# Tuning a nanobody against a Chondromyces STAS/SEC14 protein

An arginine on one of the target's helices offers a binder two things at once: a charged tip to pair with and a long stem to lean against. It belongs to a STAS/SEC14 domain-containing protein from Chondromyces, and the binder here is a nanobody.

Target sequence: MFLIKVDRIRALVLCTLWGRIELDEMRRFDTEFGDALTCLQGRNIRINADFRGLKPVAPQIAEILRRRQEHALDCGATKIAEVADSEVLSLQLTRIARESGADRITRRFPTDLAARVWLLDDQA

Starting nanobody: QVQLQESGGGLVQAGGSLRLSCAASGSIDSLDGMGWYRQAPGKQREFVAISLGGYTNYAGSVKGRFTISRDNAKNTVYLQMNSLEPEDTAVYYCNVDQWIDNYWGQGTQVTVSA

The two are predicted to dock like this:
């Protein structure tokens, strides 16, 4: 399952993925997230990705995430907050971020509040 | 849904002070973010200050001069602006941040003359 919200005034992309996500649903996520990034291209984009309750992902799903992290960097993203509650998923997310190069702008948080505080901090 | 009422803007000489107020009504919680952004002519809206879950933060350009405070009983946020500079001239917007839903005031003009 997924949800995407775009805050055009603050250039924020808020997404949530949870459960066991299948490839057909992930392709819908891929399209919607790509459109959100394109919509905000050139802005100081900050991304919140809530992965609490997401099961470990298959390689094809991991590749979609990797590619969209590269796309986010190309569009001007400066911060990616990941909210995660699984050690296994956190290891996958760490590898994905290293492969995309997004690891240099990504931080992982156990709670929504910590992530919100970091994303809204305008200190680079 | 949240409704916002801003007040306190105006014209002031450089070095002066102003206090902005923003009262929120509707479905608002003490854990929601309340804060201030500003927009100068020809520029994008920029962050000024936020009060969120007991956390406060400020833009670097206003640290030490501006103080945000919050009265949760009245759902009201304040911005005390001291040592104002002409570069602080902007429309100041109140913001209520309910995570994925955001509410904005109409804005109040602050003008700082040399």

All structures and binding effects here come from computed models of the complex, not from measurements. Residues are numbered sequentially along each chain, without an antibody numbering scheme.

That arginine is Arg116. In the starting model, it and the target's Arg10 form salt bridges with Asp97 in CDR3, the nanobody's third binding loop. CDR2 lies against the target's helical Leu113 and Val117, while framework residues cover its Ile9 and Arg10. Each candidate is built on the best design so far, the baseline, and compared with it.

## Leucine 52 to valine

This CDR2 mutation is predicted to destabilize the complex severely. Leu52 rests against the target's Leu113 and Arg116, and with valine no reliable binding arrangement emerges. Valine is one carbon shorter, so it may leave this patch too thinly covered in the starting design.

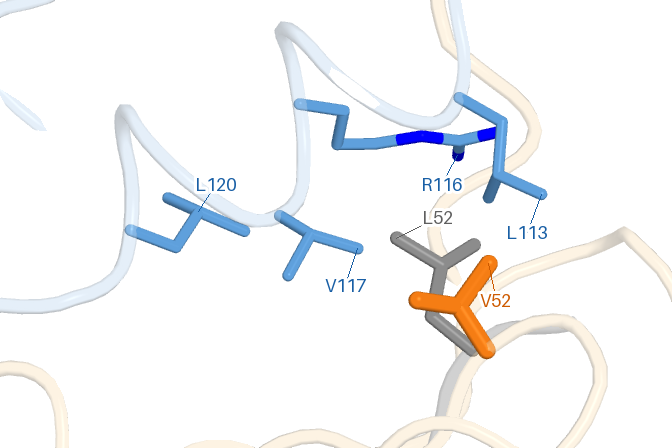
Leucine 52 to valine, with the old side chain gray, the new one orange, and target residues Leu113, Arg116, Val117 and Leu120 blue. These views use one predicted model apiece and draw its polar contacts as dashes; the discussion ignores those that don't recur across predictions.

## Tyrosine 55 to arginine, asparagine 102 to glutamate

Predicted binding is much weaker with this pair. Tyr55 in CDR2 covers the target's Val117, and Asn102 in CDR3 hydrogen-bonds to its Asp7 and Arg10. The candidate's placement is uncertain, but arginine may suit a nonpolar valine poorly, and glutamate could repel Asp7.

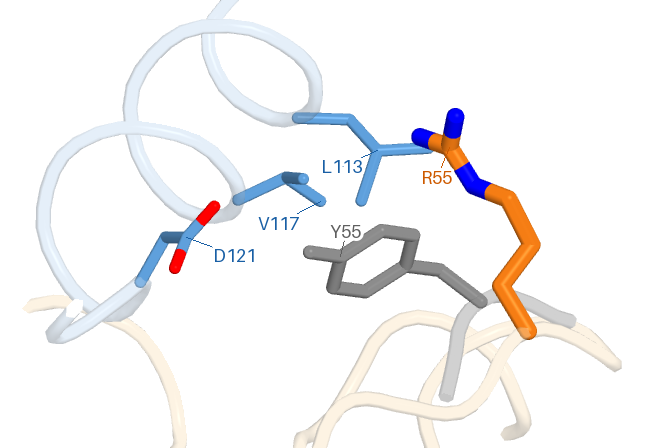
Tyrosine 55 to arginine, overlaid on the baseline pose near target Leu113, Val117 and Asp121.

## Tyrosine 58 to glycine, aspartate 97 to glycine

Two glycines are predicted to destabilize the complex greatly. Tyr58 in CDR2 only grazes the target's Asp122, whereas Asp97 pairs with both Arg10 and Arg116. Losing that charge is the likelier reason no convincing complex forms, though the mutations are not tested separately.

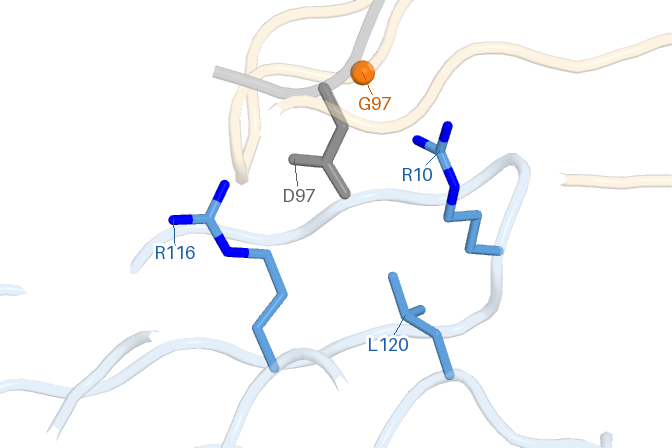
Aspartate 97 to glycine, with target Arg10, Arg116 and Leu120.

## Glycine 33 to glutamine

Glutamine at this CDR1 position makes predicted binding far weaker. Gly33 sits just within reach of the target's Arg116, and the candidate has no dependable placement. A long polar side chain may find no hydrogen-bond partners here to repay the cost of leaving water.

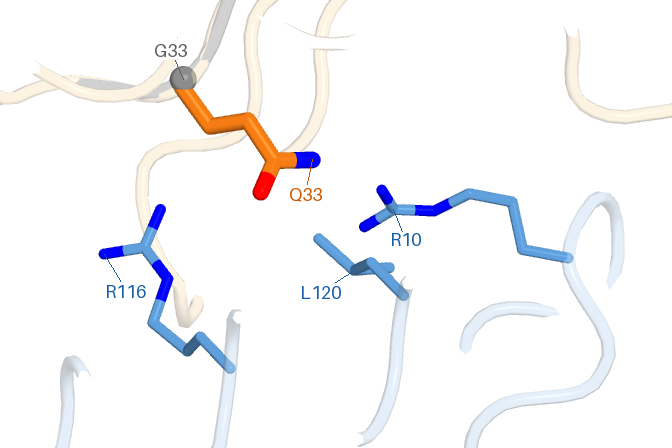
Glycine 33 to glutamine, overlaid on the baseline pose near target Arg10, Arg116 and Leu120.

## Isoleucine 100 to threonine, asparagine 102 to aspartate

Together, these CDR3 mutations sharply weaken predicted binding. Ile100 leans on the target's Lys5, and Asn102 bonds to its Asp7 and Arg10. The new contacts cannot be trusted, but threonine offers less nonpolar surface, and aspartate may place a like charge beside Asp7.

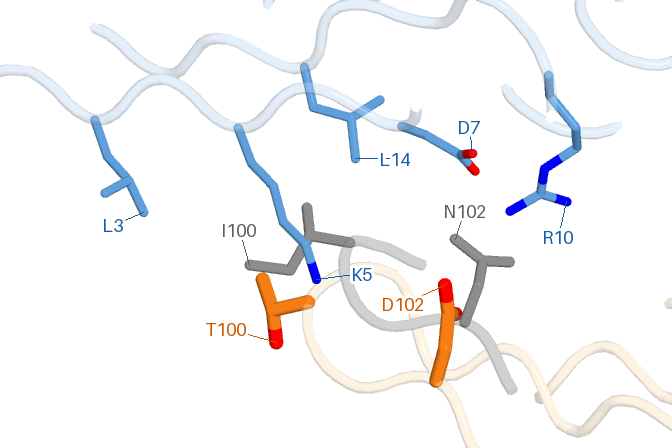
Isoleucine 100 to threonine and asparagine 102 to aspartate, with target Leu3, Lys5, Asp7 and Arg10.

## Tryptophan 99 to phenylalanine

The smaller aromatic ring in CDR3 is predicted to stabilize the complex. Trp99 touches the target's Asn48, Asp112 and Arg116. Phe99 trades Asn48 for Leu113 and adds a backbone hydrogen bond with Arg116, suggesting that it settles more snugly against the helix.

Nearby, the nanobody's Asp97 now presses against Arg116 and its Ile100 reaches the target's Leu3, although its Asn102 loses the bond to Arg10. This candidate becomes the baseline.

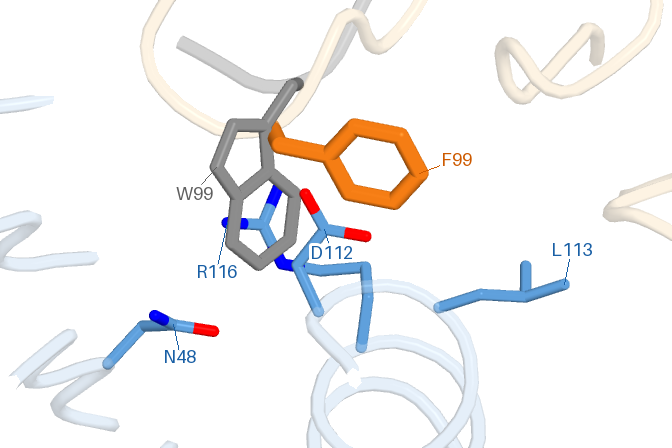
Tryptophan 99 to phenylalanine, with target Asn48, Asp112, Leu113 and Arg116.

## Isoleucine 50 to valine, leucine 52 to threonine

Predicted binding falls steeply when both CDR2 residues shrink. Ile50 brushes the target's Leu120, while Leu52 now spans its Leu113, Arg116 and Val117. The candidate finds no clear position, plausibly because a short, polar threonine covers that largely nonpolar surface poorly.

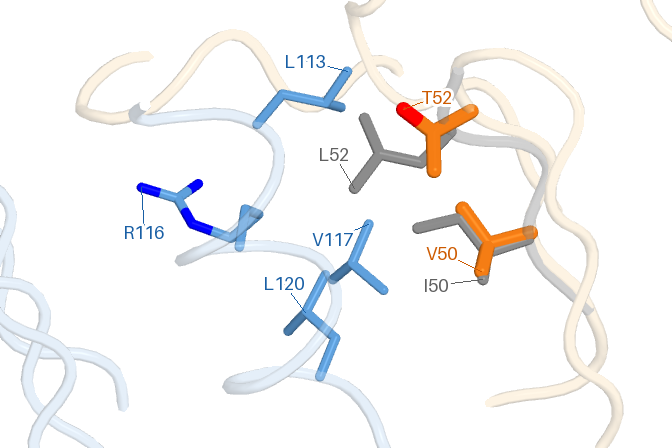
Isoleucine 50 to valine and leucine 52 to threonine, overlaid on the baseline pose near target Leu113, Arg116, Val117 and Leu120.

## Asparagine 102 to glutamine

Lengthening this amide by one carbon gives weaker predicted binding. Asn102 hydrogen-bonds to the target's Asp7. Gln102 bonds to Arg10 instead and lies against Asp7 and Leu14. The contacts alone do not explain why this trade is unfavorable, and the baseline keeps asparagine.

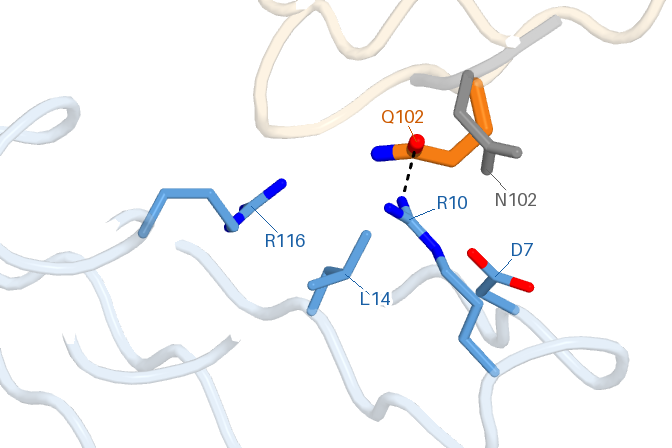
Asparagine 102 to glutamine, with target Asp7, Arg10, Leu14 and Arg116.

## Leucine 52 to isoleucine, phenylalanine 99 to leucine

This pair is predicted to destabilize the complex heavily. Leu52 and Phe99 both meet the target's Leu113 and Arg116, so one patch is altered twice, and the model no longer settles. Both replacements are hydrophobic, which suggests that shape matters too.

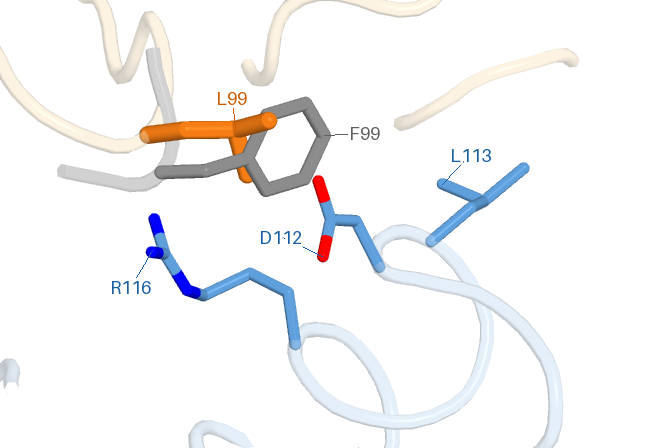
Phenylalanine 99 to leucine, with target Asp112, Leu113 and Arg116.

## Glycine 53 to arginine, phenylalanine 99 to valine

With these two mutations, predicted binding is much weaker. Gly53 in CDR2 hardly meets the target's Leu113, while Phe99 lies across the helix. No reliable arrangement remains: valine may lack the ring's reach, or arginine may crowd the interface.

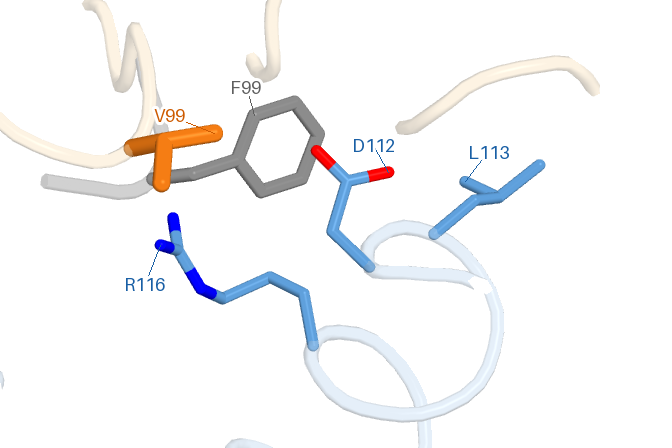
Phenylalanine 99 to valine, beside target Asp112, Leu113 and Arg116.

## Phenylalanine 99 to alanine, aspartate 101 to serine

Trimming both CDR3 side chains is predicted to destabilize the complex severely. Alanine removes the ring from the helix, and serine cannot reproduce Asp101's salt bridge with the target's Lys5. Either loss could explain why the nanobody cannot be placed with confidence.

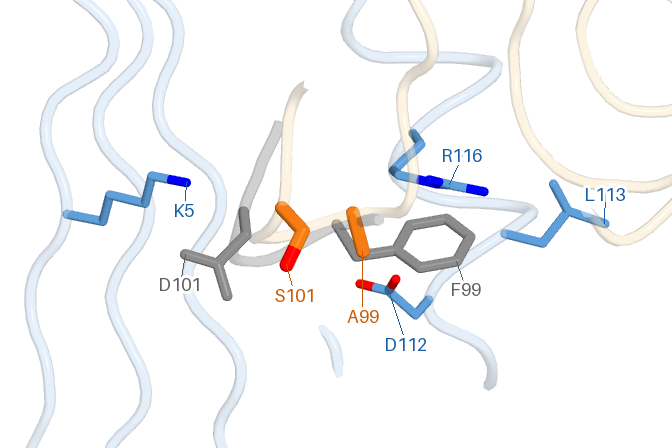
Phenylalanine 99 to alanine and aspartate 101 to serine, with target Lys5, Asp112, Leu113 and Arg116.

## Leucine 31 to methionine, aspartate 101 to tryptophan

This candidate's predicted binding is far weaker. Leu31 in CDR1 only skims the target's Leu113, so the lost salt bridge to Lys5, or tryptophan's bulk, seems the likelier cause. The model is too uncertain to tell.

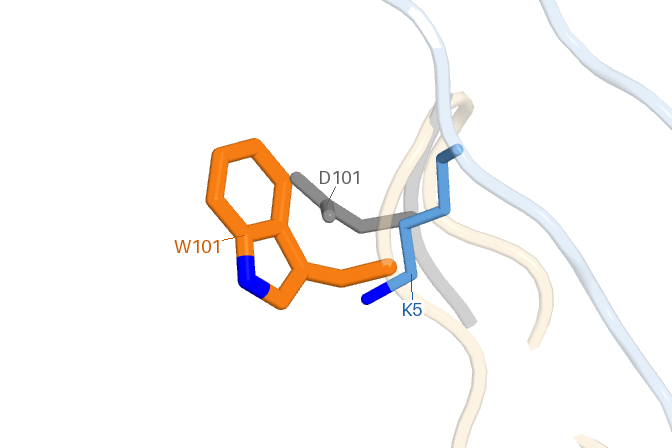
Aspartate 101 to tryptophan, beside target Lys5.

## Glycine 33 to isoleucine, asparagine 57 to leucine

Predicted binding becomes much stronger with these two hydrophobic side chains. Gly33 has no steady contact in the baseline, but Ile33 reaches the target's Leu113 and Arg116. In CDR2, Asn57 only skirts the target's Leu120, Asp121 and Asp122, whereas Leu57 sits against Val117 and Asp121. Added nonpolar coverage probably helps, though neither mutation can take sole credit. The fit of isoleucine also suggests that glutamine's trouble at position 33 is polarity or shape, since there is room for a side chain.

The framework gains hydrogen bonds from Gln44 to the target's Arg43 and from Gly60's backbone to its Asp122. Meanwhile, the nanobody's Leu52 keeps only Leu113, and Asp97 loses its packing against Arg116. Both mutations join Phe99 in the baseline.

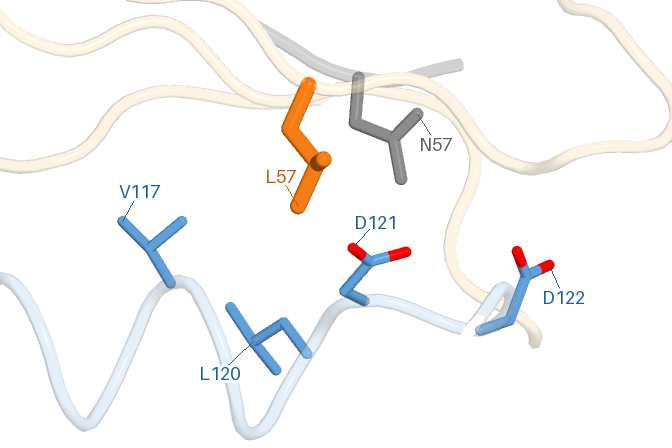
Asparagine 57 to leucine, with target Val117, Leu120, Asp121 and Asp122.

## Leucine 52 to valine, asparagine 102 to glutamine

Combined on this baseline, these mutations are predicted to stabilize the complex, although each was unfavorable alone earlier. Val52 preserves leucine's contact with the target's Leu113, and position 102 switches its hydrogen bond from the target's Asp7 to Arg10.

With Ile33 now covering Arg116, position 52 may no longer need leucine's reach. That would explain why valine is tolerated, but the contacts do not clearly explain the gain. Both mutations carry forward.

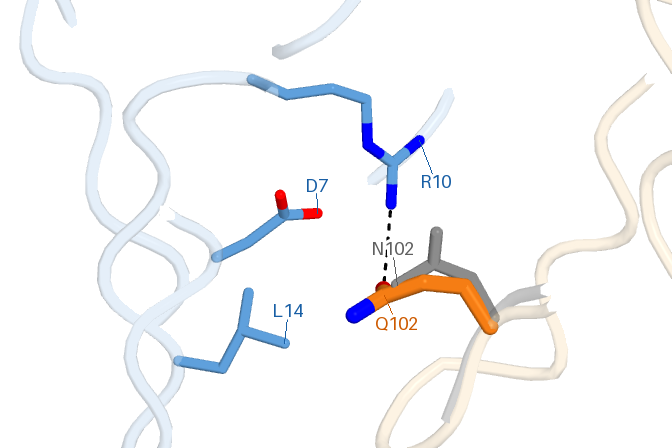
Asparagine 102 to glutamine, beside target Asp7, Arg10 and Leu14.

## Leucine 57 to arginine, phenylalanine 99 to tryptophan

Much weaker predicted binding follows from this pair. Leu57 lies against the target's Asp121, where arginine might be expected to form a salt bridge, yet no credible complex emerges. Restoring tryptophan also undoes an earlier gain, so arginine cannot be judged alone.

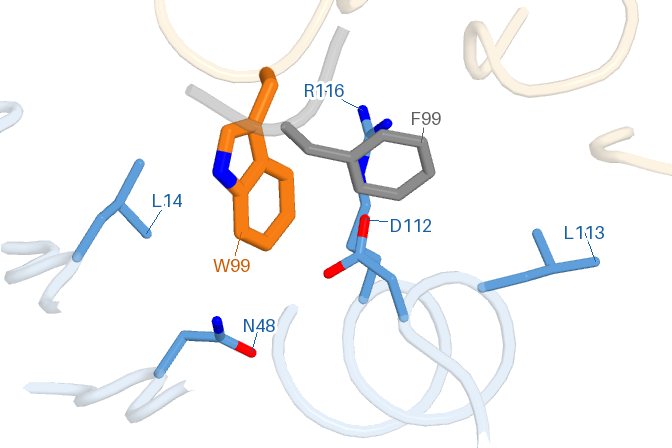
Phenylalanine 99 to tryptophan, with target Leu14, Asn48, Asp112, Leu113 and Arg116.

## Leucine 57 to glutamate, phenylalanine 99 to tryptophan

Glutamate paired with tryptophan is likewise predicted to destabilize the complex greatly, leaving its geometry unresolved. Glutamate could repel the target's Asp121. However, both charges fare badly, which points toward the shared tryptophan, the loss of leucine, or both.

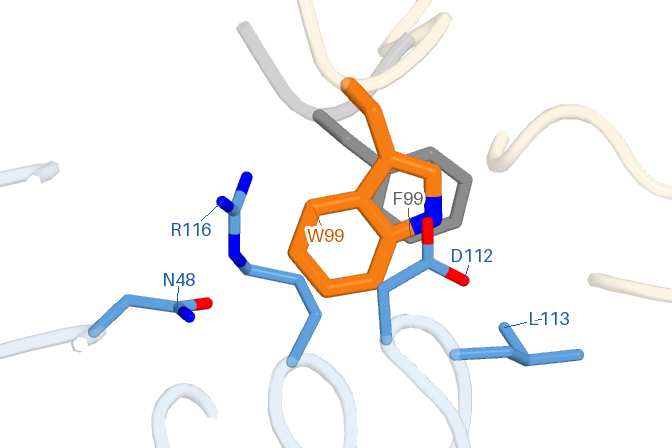
Phenylalanine 99 to tryptophan, overlaid on the baseline pose near target Asn48, Asp112, Leu113 and Arg116.

## The resulting design

The best design carries five mutations: glycine 33 to isoleucine, leucine 52 to valine, asparagine 57 to leucine, tryptophan 99 to phenylalanine and asparagine 102 to glutamine. Its interface is modelled with confidence, and predicted binding is far stronger than at the start.

Final nanobody: QVQLQESGGGLVQAGGSLRLSCAASGSIDSLDIMGWYRQAPGKQREFVAISVGGYTLYAGSVKGRFTISRDNAKNTVYLQMNSLEPEDTAVYYCNVDQFIDQYWGQGTQVTVSA

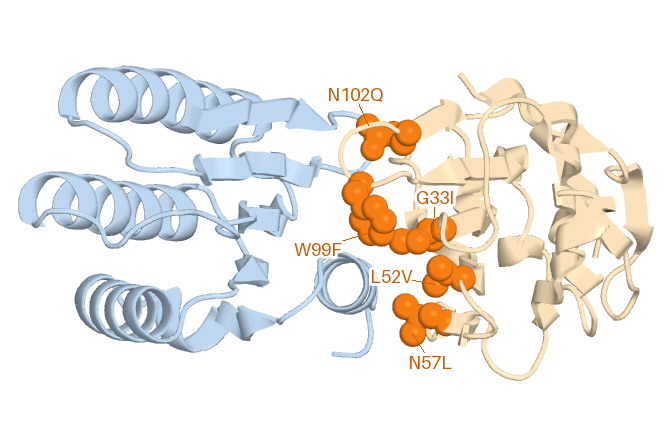
The whole final complex, with the target pale blue, the nanobody pale orange and the mutated side chains as orange spheres.

## What this target wants

The predictions favor nonpolar coverage of the target's helix at Leu113, Arg116, Val117 and Leu120. The nanobody supplies it through Phe99, Ile33, Ile50, Val52 and Tyr55, with Leu57 extending to the target's Asp121.

Around that patch, they favor matched charges and hydrogen bonds: the nanobody's Asp97 with Arg10 and Arg116, its Asp101 with Lys5, and a neutral amide at position 102. The framework contributes too, with Tyr37, Arg45 and Trp104 around the target's Ile9 and Arg10.

The models disfavor glutamine at 33 and prefer phenylalanine to tryptophan at 99. Paired mutations also caution, less directly, against nonaromatic residues at 99, losing either aspartate, or adding charge at 55, 57 or 102. The preferred lengths at 52 and 102 appear to depend on the rest of the design, so a rejected mutation can deserve another look once the interface has changed.